The target is a Panacea domain-containing protein from Lactobacillaceae.

Target sequence: MTMNQLAEHIIAVDNNNDVVITNLKLQKVMYFLLKYIIQNNDLKDAEDIYDLPFSVWRYGPVVESIYERYKVFGSTPIVESNEERKEYSQYNDEIIRLSKMDVFELVRQSHEEDFWKQNEFKISGWRSSIFYTLNDVGAEG

Starting binder sequence: MKLSRAELLEEGRRVYREARRRGLSEDRALAETFRHLMRYSTVPRAELDSEEALFESQIKLERSESKEDVRLIAAVVREILREARRRR

Here is the predicted structure of the unmutated complex.
């Protein structure tokens, strides 16, 4: 399983449930879903997924290559033909919950975390080369 | 919203098929179709397509009076994709 496959699953769940998902929201949903997986003692699943790290960006954590993959949609909703992955169906309810949250609130929550705050000043323009480890994603603060 | 769902579907099918005939990939054709159909909503088009304003543009969509228009257009574009996939 990979971060690209996680992104595809999130989009598929949202599309199948008539929930709008844009590139920015996708990045936040991936981040908080991975945090949820870690915090519910599913570390093995998180370790198997996390092949591409989140970076500290101006609008919160972003996986750069996945952002670039979906940049074709610009600010408009992502629509693509992918199937849900049965091995992650246990997370579908959390995916929908996160995807229905106000994206500004998701960004705000990511900005309140210690790792983002400690590295915010290293952002040049919109991006940085400061990467989250799984411990950073899973941290309580 | 300036068009009904049926009118959006008809117009969207035309745009999608033309984009594919031009050689655009499925993703690019869907994106072009979505942006075209947004012409019929009340959301300003220029702000919706800015690459450099991803966050601000998305926040605007989430909090605009046109949020329901965006959901309708997204549903229409999803139906167009499903139709295209059934014909293969």
């Amino acid at each position: 399983m990979t971060m690209n496959q996680l992104a595809e699953h999130i989009i598929a769940v949202d599309n199948n449930n008539d929930v709008v998902i844009t590139n920015l929201k996708l990045q936040k949903v991936m981040y908080f879903l991975l945090k949820y997986i870690i915090q519910n003692n599913d570390l093995k699943d998180a370790e198997d997924i996390y092949d591409l790290p989140f970076s500290v960006w101006r609008y919160g954590p972003v996986v750069e290559s996945i952002y670039e993959r979906y940049k074709v949609f610009g600010s408009t909703p992502i629509v693509e033909s992918n199937e849900e992955r049965k091995e992650y169906s246990q997370y579908n309810d959390e995916i929908i919950r996160l995807s229905k949250m106000d994206v500004f609130e998701l960004v705000r929550q990511s900005h309140e975390e210690d790792f983002w705050k400690q590295n915010e000043f290293k952002i040049s323009g919109w991006r940085s080369s400061i990467f989250y480890t799984l411990n950073d994603v899973g941290a309580e603060g | 919203m300036k068009l009904s769902r049926a009118e959006l579907l008809e117009e969207g099918r035309r745009v999608y098929r033309e984009a594919r005939r031009r050689g655009l990939s499925e993703d690019r054709a869907l994106a072009e179709t979505f942006r075209h159909l947004m012409r019929y909503s009340t959301v300003p088009r220029a702000e919706l397509d800015s690459e450099e304003a991803l966050f601000e543009s998305q926040i605007k969509l989430e909090r605009s009076e046109s949020k329901e228009d965006v959901r309708l257009i997204a549903a229409v574009v999803r139906e167009i994709l499903r139709e295209a996939r059934r014909r293969r």

Every structure and every binding outcome described here is a computed prediction, not a laboratory measurement.

## Glutamine 58 to alanine

Each design is compared with the baseline, the best design so far, which at first is the starting binder. Gln58 sits in helix 4 of the binder. Its side chain hydrogen-bonds to the target's Thr22 and to the backbone of Leu24, and packs against both residues.

The swap is predicted to be harmless, with binding about level, and the baseline stays as it was. Ala58 gives up all of those contacts and rests on the target's Ser75 instead. The lost hydrogen bonds probably contribute little overall, perhaps because a polar side chain must give up water to form them.

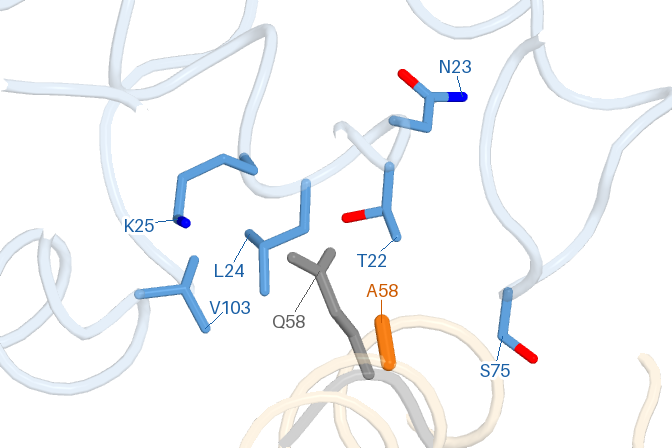
Glutamine 58 to alanine, with the old side chain in gray, the new one in orange and target residues including Thr22, Leu24 and Ser75 in blue. Dashes in these pictures mark polar contacts in a single prediction; the description keeps to bonds found in a majority of the models.

## Arginine 71 to leucine

Arg71, in helix 5 of the binder, lies against the target's Val20. The swap replaces a long, charged side chain with a shorter, greasy one.

This design underperforms the baseline in silico, so Arg71 stays. Leu71 still packs on Val20. Elsewhere, the binder's Glu26 gains a hydrogen bond to the target's Ser81, while the binder's Leu81 loses its contact with Glu80. These small shifts do not clearly explain the drop.

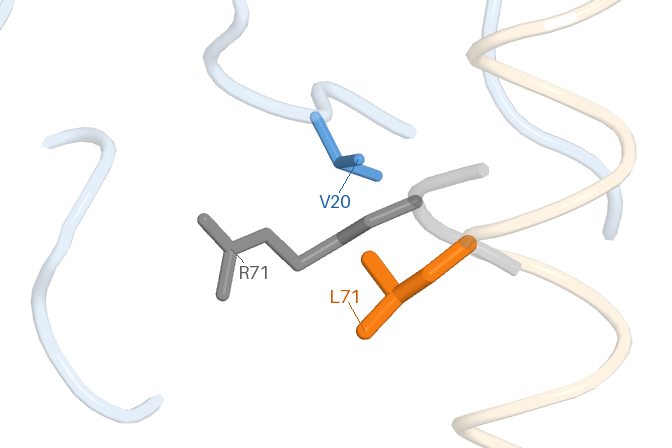
Arginine 71 to leucine, beside the target's Val20.

## Arginine 63 to aspartate

Arg63, in helix 4, forms a salt bridge, an attraction between opposite charges, with the target's Asp102. It also packs on Phe104. The swap reverses the charge at this position.

The change is expected to reduce affinity, and the baseline is kept. Asp63 makes no lasting contact with the target. Two neighbors do gain something: Leu54 packs on Ser75, and Gln58 hydrogen-bonds to the backbone of Gly74. The likely reason for the loss is charge, since a negative side chain cannot pair with the negative Asp102 and would tend to be repelled by it.

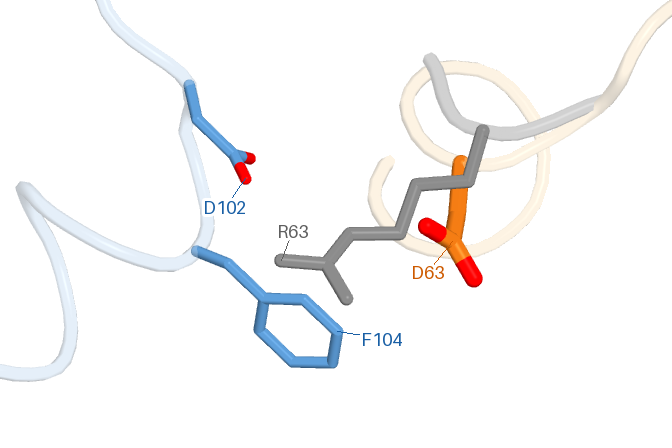
Arginine 63 to aspartate, with the target's Asp102 and Phe104.

## Alanine 31 to leucine

Ala31 is a small residue in helix 2, packed on the target's Val72 and Phe73. Leucine is just as nonpolar but considerably bulkier.

Computed binding goes down, and alanine remains in the baseline. Leu31 touches the same two residues, and nearby Asp27 gains hydrogen bonds to Ser81 and its backbone, while Phe55 reaches Val62. In exchange, Arg28 loses Val72, Arg78 loses Val79 and Leu81 loses Glu80. The extra bulk probably crowds a close-fitting spot and disturbs the residues around it.

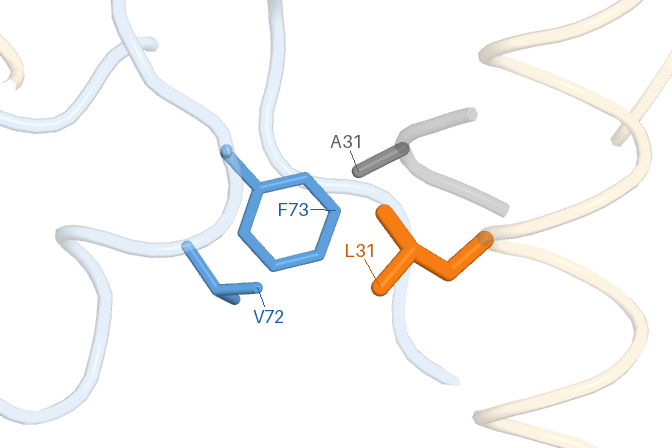
Alanine 31 to leucine, against the target's Val72 and Phe73.

## Arginine 85 to glutamate

Arg85 lies near the end of helix 5, where it comes close to the target's Ser81 without making firm contact. The swap turns a positive side chain into a negative one.

This design outperforms the baseline in silico and becomes the new baseline, so Glu85 is carried forward. Glu85 hydrogen-bonds to Ser81 and packs against it. Leu54 also gains contact with Ser75, and Leu81 with Val79. The new hydrogen bond at a formerly idle position is a plausible source of the gain.

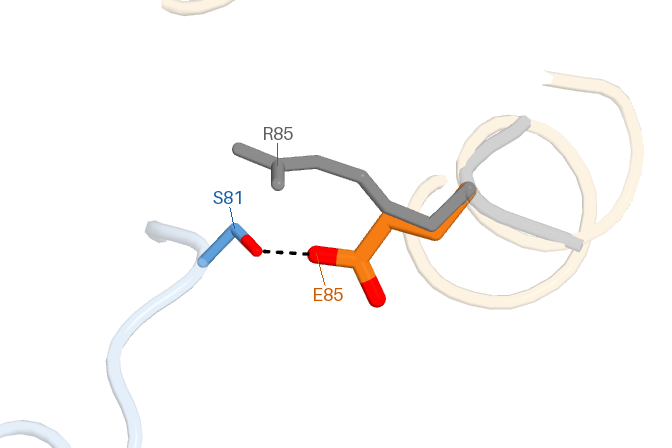
Arginine 85 to glutamate, next to the target's Ser81.

## Glutamate 52 to leucine

Glu52 belongs to a loop of the binder and only grazes the target's Trp126. The swap exchanges a charged side chain for a nonpolar one.

The change is predicted to be very harmful, and Glu52 is retained. Leu52 finds no lasting partner on the target. So little contact is lost that the interface does not account for so large a fall.

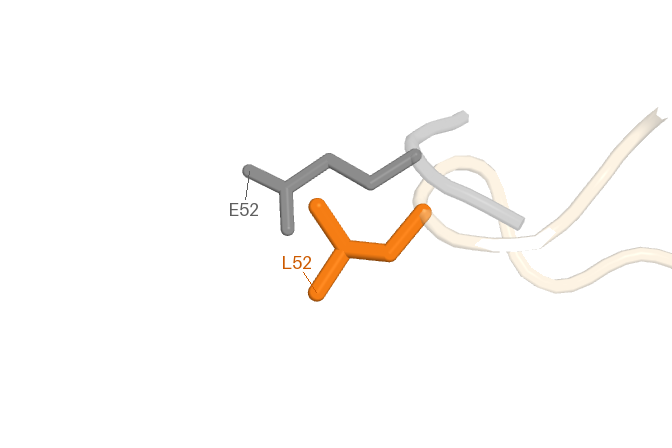
Glutamate 52 to leucine, with no target residue close enough to be drawn.

## Glutamate 62 to serine, leucine 81 to alanine

Two swaps arrive together, both shortening a side chain. Glu62, in helix 4, forms a salt bridge with the target's Lys25 and packs on Val103. Leu81, in helix 5, packs on Val79, Glu80 and Ser81.

The pair is expected to reduce affinity strongly, and neither swap is kept. Ser62 comes only loosely near Asp102 and Val103, and Ala81 only loosely near Val79 and Ser81. Glu85 also loses its packing on Ser81, though Ala31 gains Val72. The lost charge pair and the lost nonpolar surface may both matter; this design cannot separate them.

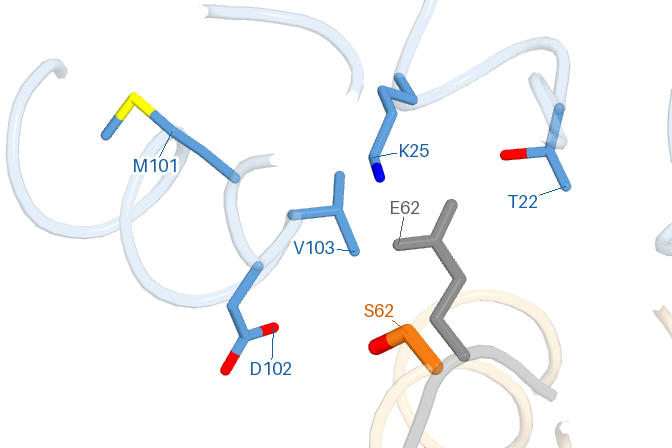
Glutamate 62 to serine, with target residues including Lys25, Asp102 and Val103.

## Leucine 54 to isoleucine, glutamine 58 to serine, isoleucine 59 to leucine

All three swaps fall in helix 4. Leu54 packs on the target's Tyr67, Gly74 and Ser75. Gln58 packs on Thr22, Leu24 and Ser75 and hydrogen-bonds to the backbone of Leu24. Ile59 packs on Leu24, Tyr59 and Val103.

Computed binding goes up, and all three swaps enter the baseline. Ile54 now packs on Lys71 and Gly74, Ser58 keeps only Leu24, and Leu59 holds its old partners while adding Phe104. Phe55 gains Val62, and Asp27 is no longer close to the like-charged Glu80. The added nonpolar contact at Leu59 may help, but the three swaps share the credit.

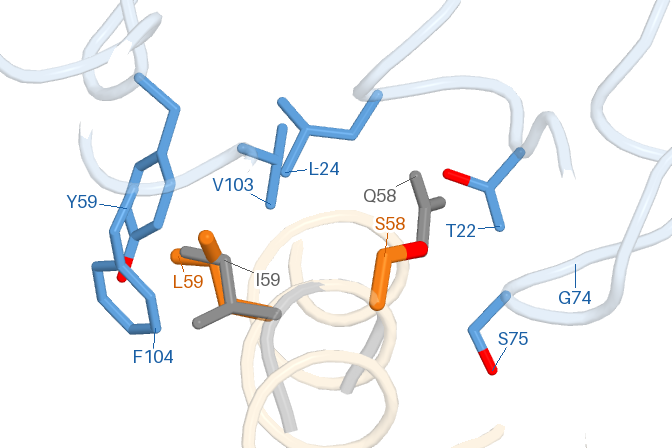
Glutamine 58 to serine and isoleucine 59 to leucine, with target residues including Leu24, Tyr59 and Phe104.

## Phenylalanine 34 to arginine, glutamate 52 to lysine, valine 77 to alanine

Phe34, in helix 2, packs on the target's Thr76 and Pro77. Glu52, in the loop, packs on Trp126, and Val77, in helix 5, packs on Val79.

The combination is predicted to be very harmful, so the baseline does not change. Arg34 packs on Phe73 and Pro77 and hydrogen-bonds to Thr76 and to the backbone of Pro77. Lys52 and Ala77 keep only faint contact with their old partners. Met38 gains Thr76, but Asp27 loses Val72 and Phe73, and Arg28 loses Val72. Perhaps the new polar contacts do not repay the lost nonpolar packing, though no single swap can be blamed.

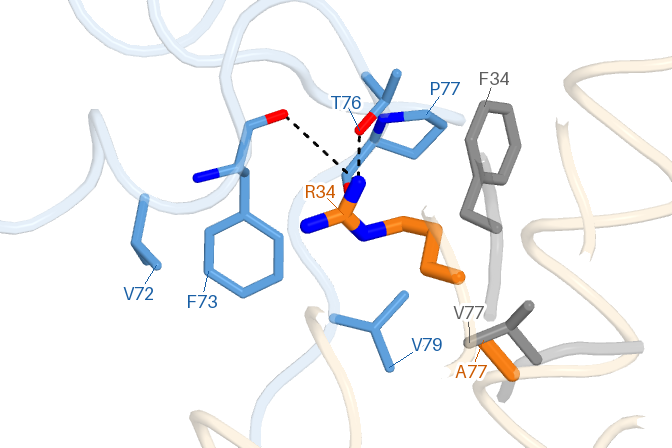
Phenylalanine 34 to arginine and valine 77 to alanine, with target residues including Thr76, Pro77 and Val79.

## Glutamate 51 to isoleucine, leucine 59 to glutamine, alanine 75 to valine

Glu51, in the loop, packs on the target's Lys71, forms salt bridges with Lys71 and Arg127, and hydrogen-bonds to Tyr67 through its own backbone. Leu59 packs on Leu24, Tyr59, Val103 and Phe104. Ala75, in helix 5, merely approaches Asp18.

This design falls far below the baseline in silico, and its swaps are dropped. Ile51 packs on Tyr67 alone, Gln59 loses Leu24, and Val75 gains packing on Asp18. Arg78 gains a hydrogen bond to the backbone of Asn15, while Arg35 loses one to the backbone of Phe73. An uncharged isoleucine cannot form salt bridges, which may explain part of the fall.

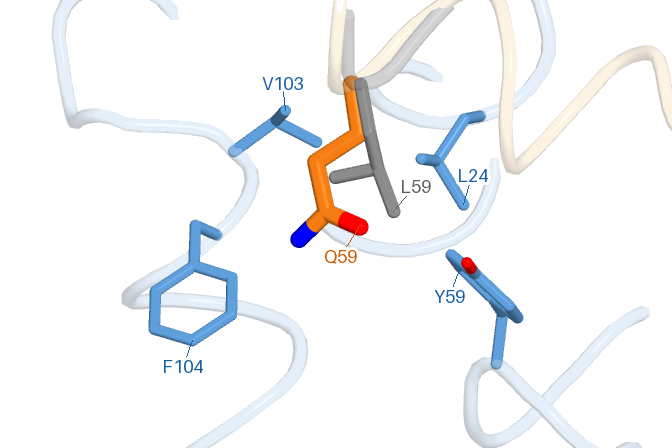
Leucine 59 to glutamine, with the target's Leu24, Tyr59, Val103 and Phe104.

## Phenylalanine 34 to arginine, glutamate 56 to glutamine

Arginine again replaces Phe34, which packs on the target's Thr76 and Pro77. Alongside it, Glu56 in helix 4, which packs on Tyr59, loses its charge.

Affinity is expected to drop sharply, and the baseline stands. Arg34 packs on Phe73 and Thr76 and hydrogen-bonds to Thr76, but loses Pro77. Gln56 still packs on Tyr59, and Glu62 gains Asp102. Asp27 again loses Val72 and Phe73, and Arg28 loses Val72. The poor fit of a charged side chain at a nonpolar contact is a likely factor, though the two swaps are not tested apart.

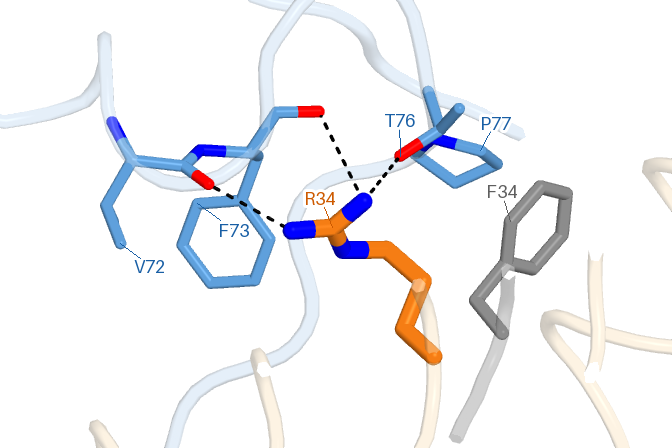
Phenylalanine 34 to arginine, with the target's Val72, Phe73, Thr76 and Pro77.

## Arginine 78 to asparagine

Arg78, in helix 5, forms a salt bridge with the target's Asp18 and packs on Asn15 and Val79. Asparagine is shorter and uncharged.

The swap is predicted to be harmful, and arginine stays in the baseline. Asn78 hydrogen-bonds to the backbone of Asn15 and still packs on Val79, but Asp18 loses its partner here. The missing salt bridge is the likeliest cause.

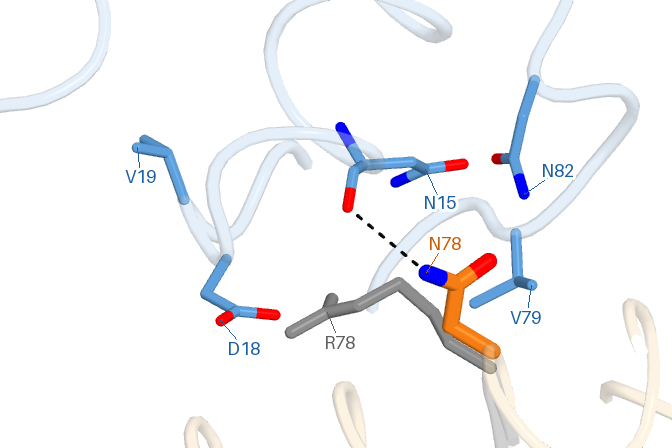
Arginine 78 to asparagine, with target residues including Asn15, Asp18 and Val79.

## Phenylalanine 34 to tryptophan, arginine 78 to glutamate

Here Phe34, on the target's Thr76 and Pro77, becomes a larger aromatic residue. Arg78, paired with Asp18 and packed on Asn15 and Val79, takes the opposite charge.

Computed binding goes down by a large margin, and the baseline is unchanged. The modelled complex is too uncertain for its new contacts to be read. Glutamate cannot form a salt bridge with the like-charged Asp18, a probable part of the problem; what tryptophan contributes remains unknown.

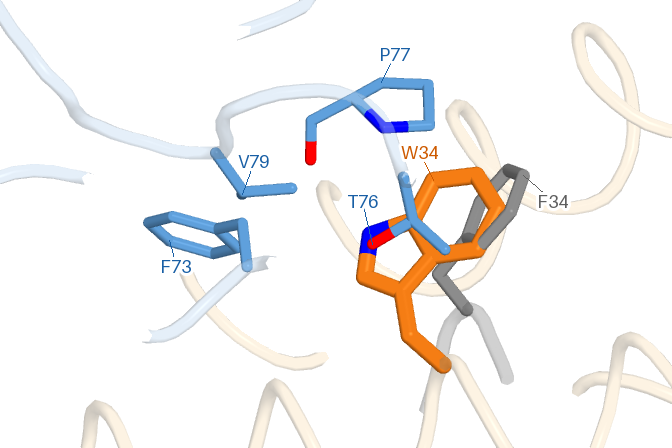
Phenylalanine 34 to tryptophan, with the target's Phe73, Thr76, Pro77 and Val79.

## Leucine 30 to methionine, arginine 35 to valine

Both residues lie in helix 2. Leu30 packs on the target's Val79, while the side chain of Arg35 hydrogen-bonds to the backbone of Val72 and Phe73.

The pair underperforms badly in silico and is not carried forward. No trustworthy arrangement emerges from the prediction, so the new contacts stay unknown. Valine's side chain cannot form hydrogen bonds, which may be costly here, but the effect of methionine is not isolated.

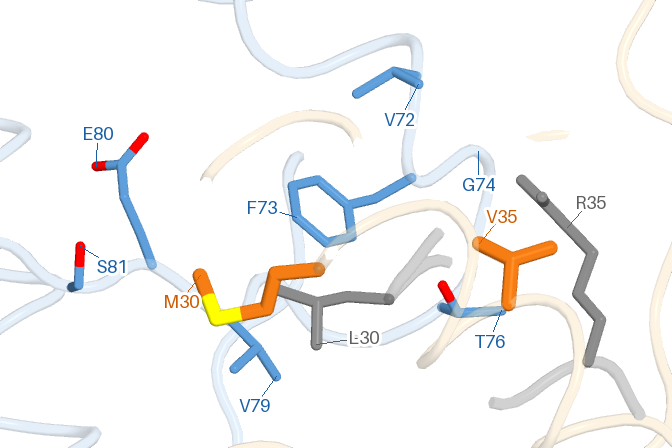
Arginine 35 to valine and leucine 30 to methionine, with target residues including Val72, Phe73 and Val79.

## Methionine 38 to alanine, alanine 53 to asparagine

Met38, in helix 2, and Ala53, in the loop before helix 4, both lack a lasting contact with the target.

Together they are expected to enhance affinity, and both join the baseline. Ala38 still touches nothing, whereas Asn53 packs on Trp126. Ala31 gains Val72, and the backbone of Glu47 hydrogen-bonds to Ser75. On the other side, Glu52 loses Trp126, and Asp27 loses Val72 and again sits near the like-charged Glu80. The new contact at Asn53 is a plausible contributor, but the swaps are not separated.

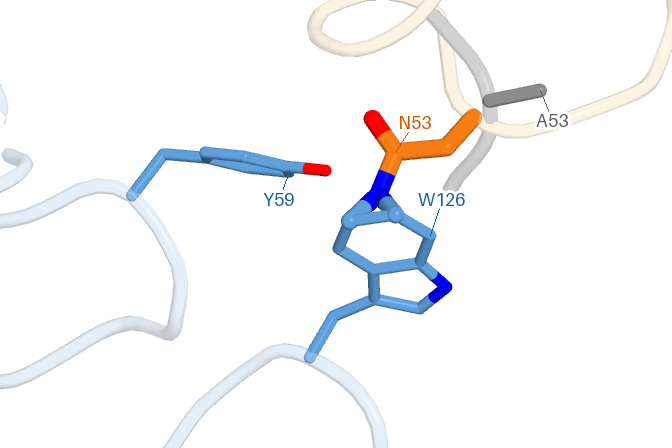
Alanine 53 to asparagine, with the target's Tyr59 and Trp126.

## Leucine 30 to arginine, valine 77 to tyrosine, arginine 78 to asparagine

Leu30 and Val77 both pack on the target's Val79. Arg78 packs there too, as well as on Asn15 and Asp18, and holds its salt bridge with Asp18.

The trio is predicted to be very harmful, and the baseline keeps all three original residues. The computed binding arrangement is again too unsure to describe. Placing a charge at position 30 and bulk at position 77 probably suits the nonpolar Val79 poorly, while asparagine cannot replace the salt bridge.

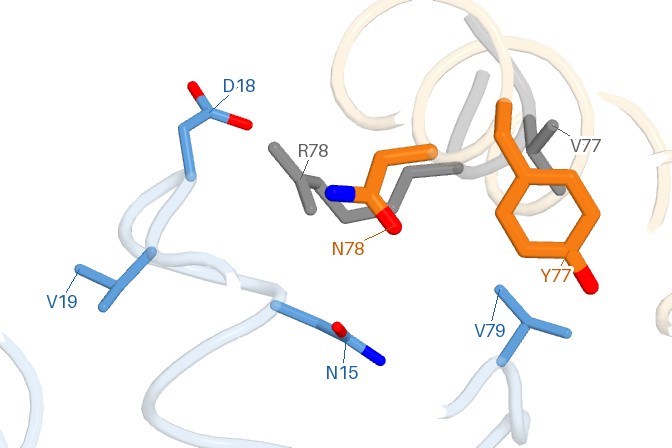
Arginine 78 to asparagine and valine 77 to tyrosine, with the target's Asn15, Asp18, Val19 and Val79.

## Aspartate 27 to glycine, serine 58 to alanine

Asp27, in helix 2, packs on the target's Phe73 and Glu80, despite sharing a negative charge with Glu80. Ser58 packs on Leu24, and its side chain hydrogen-bonds to the backbone of Ser75.

This design falls short of the baseline in silico, and both residues stay. Gly27 only skims Val72 and Phe73; Ala58 keeps Leu24 but not the hydrogen bond. Arg71 gains a salt bridge with Asp18, yet Ala31 loses Val72, Ile54 loses Ser75 and Arg78 loses its packing on Asp18. Glycine has no side chain to pack with, which may outweigh the relief of removing a like charge.

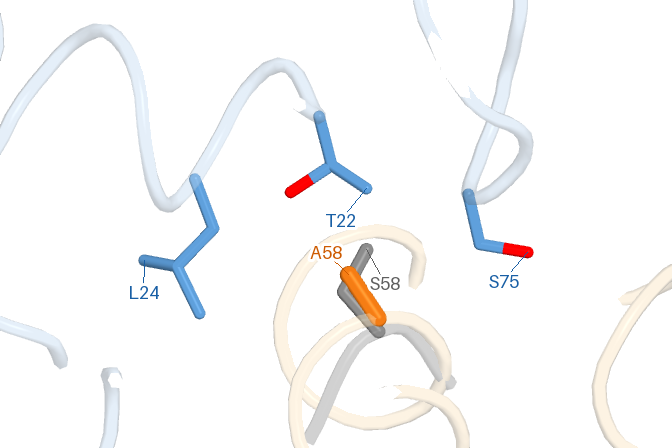
Serine 58 to alanine, with the target's Thr22, Leu24 and Ser75.

## Phenylalanine 34 to asparagine, arginine 78 to leucine

Phe34 packs on the target's Thr76 and Pro77, and Arg78 combines its salt bridge to Asp18 with packing on Asn15, Asp18 and Val79.

A large loss of affinity is predicted, and the baseline holds. Asn34 packs on Phe73 and hydrogen-bonds to Thr76, while Leu78 keeps Asn15 and Val79 but not Asp18. Asp27 loses Phe73, Arg28 loses Val72 and Leu30 loses Val79. Loss of nonpolar surface at 34 and of charge at 78 are both likely factors.

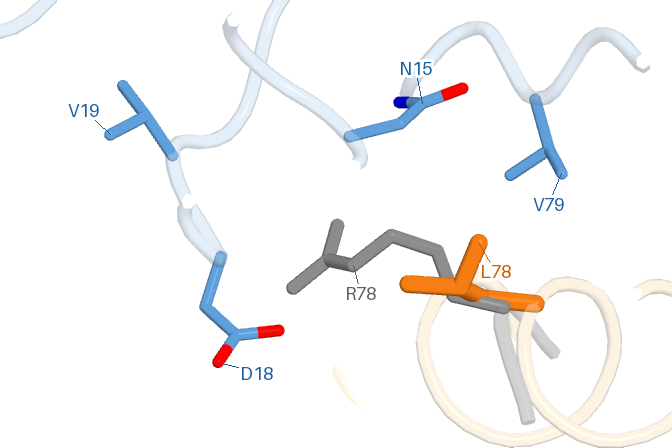
Arginine 78 to leucine, with the target's Asn15, Asp18, Val19 and Val79.

## The best design and what this target wants

The overall best is the design that introduced Ala38 and Asn53, on top of Glu85, Ile54, Ser58 and Leu59. Its predicted binding is far better than that of the starting binder.

Best binder sequence: MKLSRAELLEEGRRVYREARRRGLSEDRALAETFRHLARYSTVPRAELDSEENIFESSLKLERSESKEDVRLIAAVVREILREAERRR

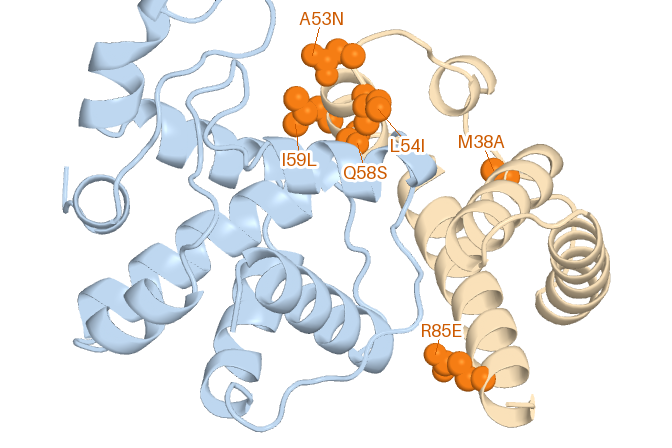
The whole complex, with the target in pale blue, the binder in pale orange and the side chains that differ from the start as orange spheres.

The predictions favor a nonpolar face on helix 2, where Leu30, Ala31 and Phe34 meet the target's Val72, Phe73, Thr76, Pro77 and Val79. Position 31 should stay small. Arginine, asparagine and tryptophan at 34 all appear in designs that fall sharply, but always beside other swaps, so the case for phenylalanine is strong rather than proven.

Charges should match their partners. Arg78 suits Asp18: asparagine alone is harmful, and glutamate and leucine appear only in failing combinations. Arg63 suits Asp102, and Glu62 probably suits Lys25. Glu85 gives helix 5 a useful hydrogen bond to Ser81.

In helix 4, Leu59 offers nonpolar contact with Leu24, Tyr59 and Phe104, while position 58 tolerates the loss of glutamine's hydrogen bonds. In the loop, Asn53 beside Trp126 looks promising, and leucine at 52 is best avoided even though the contacts do not say why. Arg71 is likewise worth keeping without a clear explanation. Above all, the predictions advise against reversing a paired charge, crowding Ala31, or trading nonpolar packing for a few new hydrogen bonds.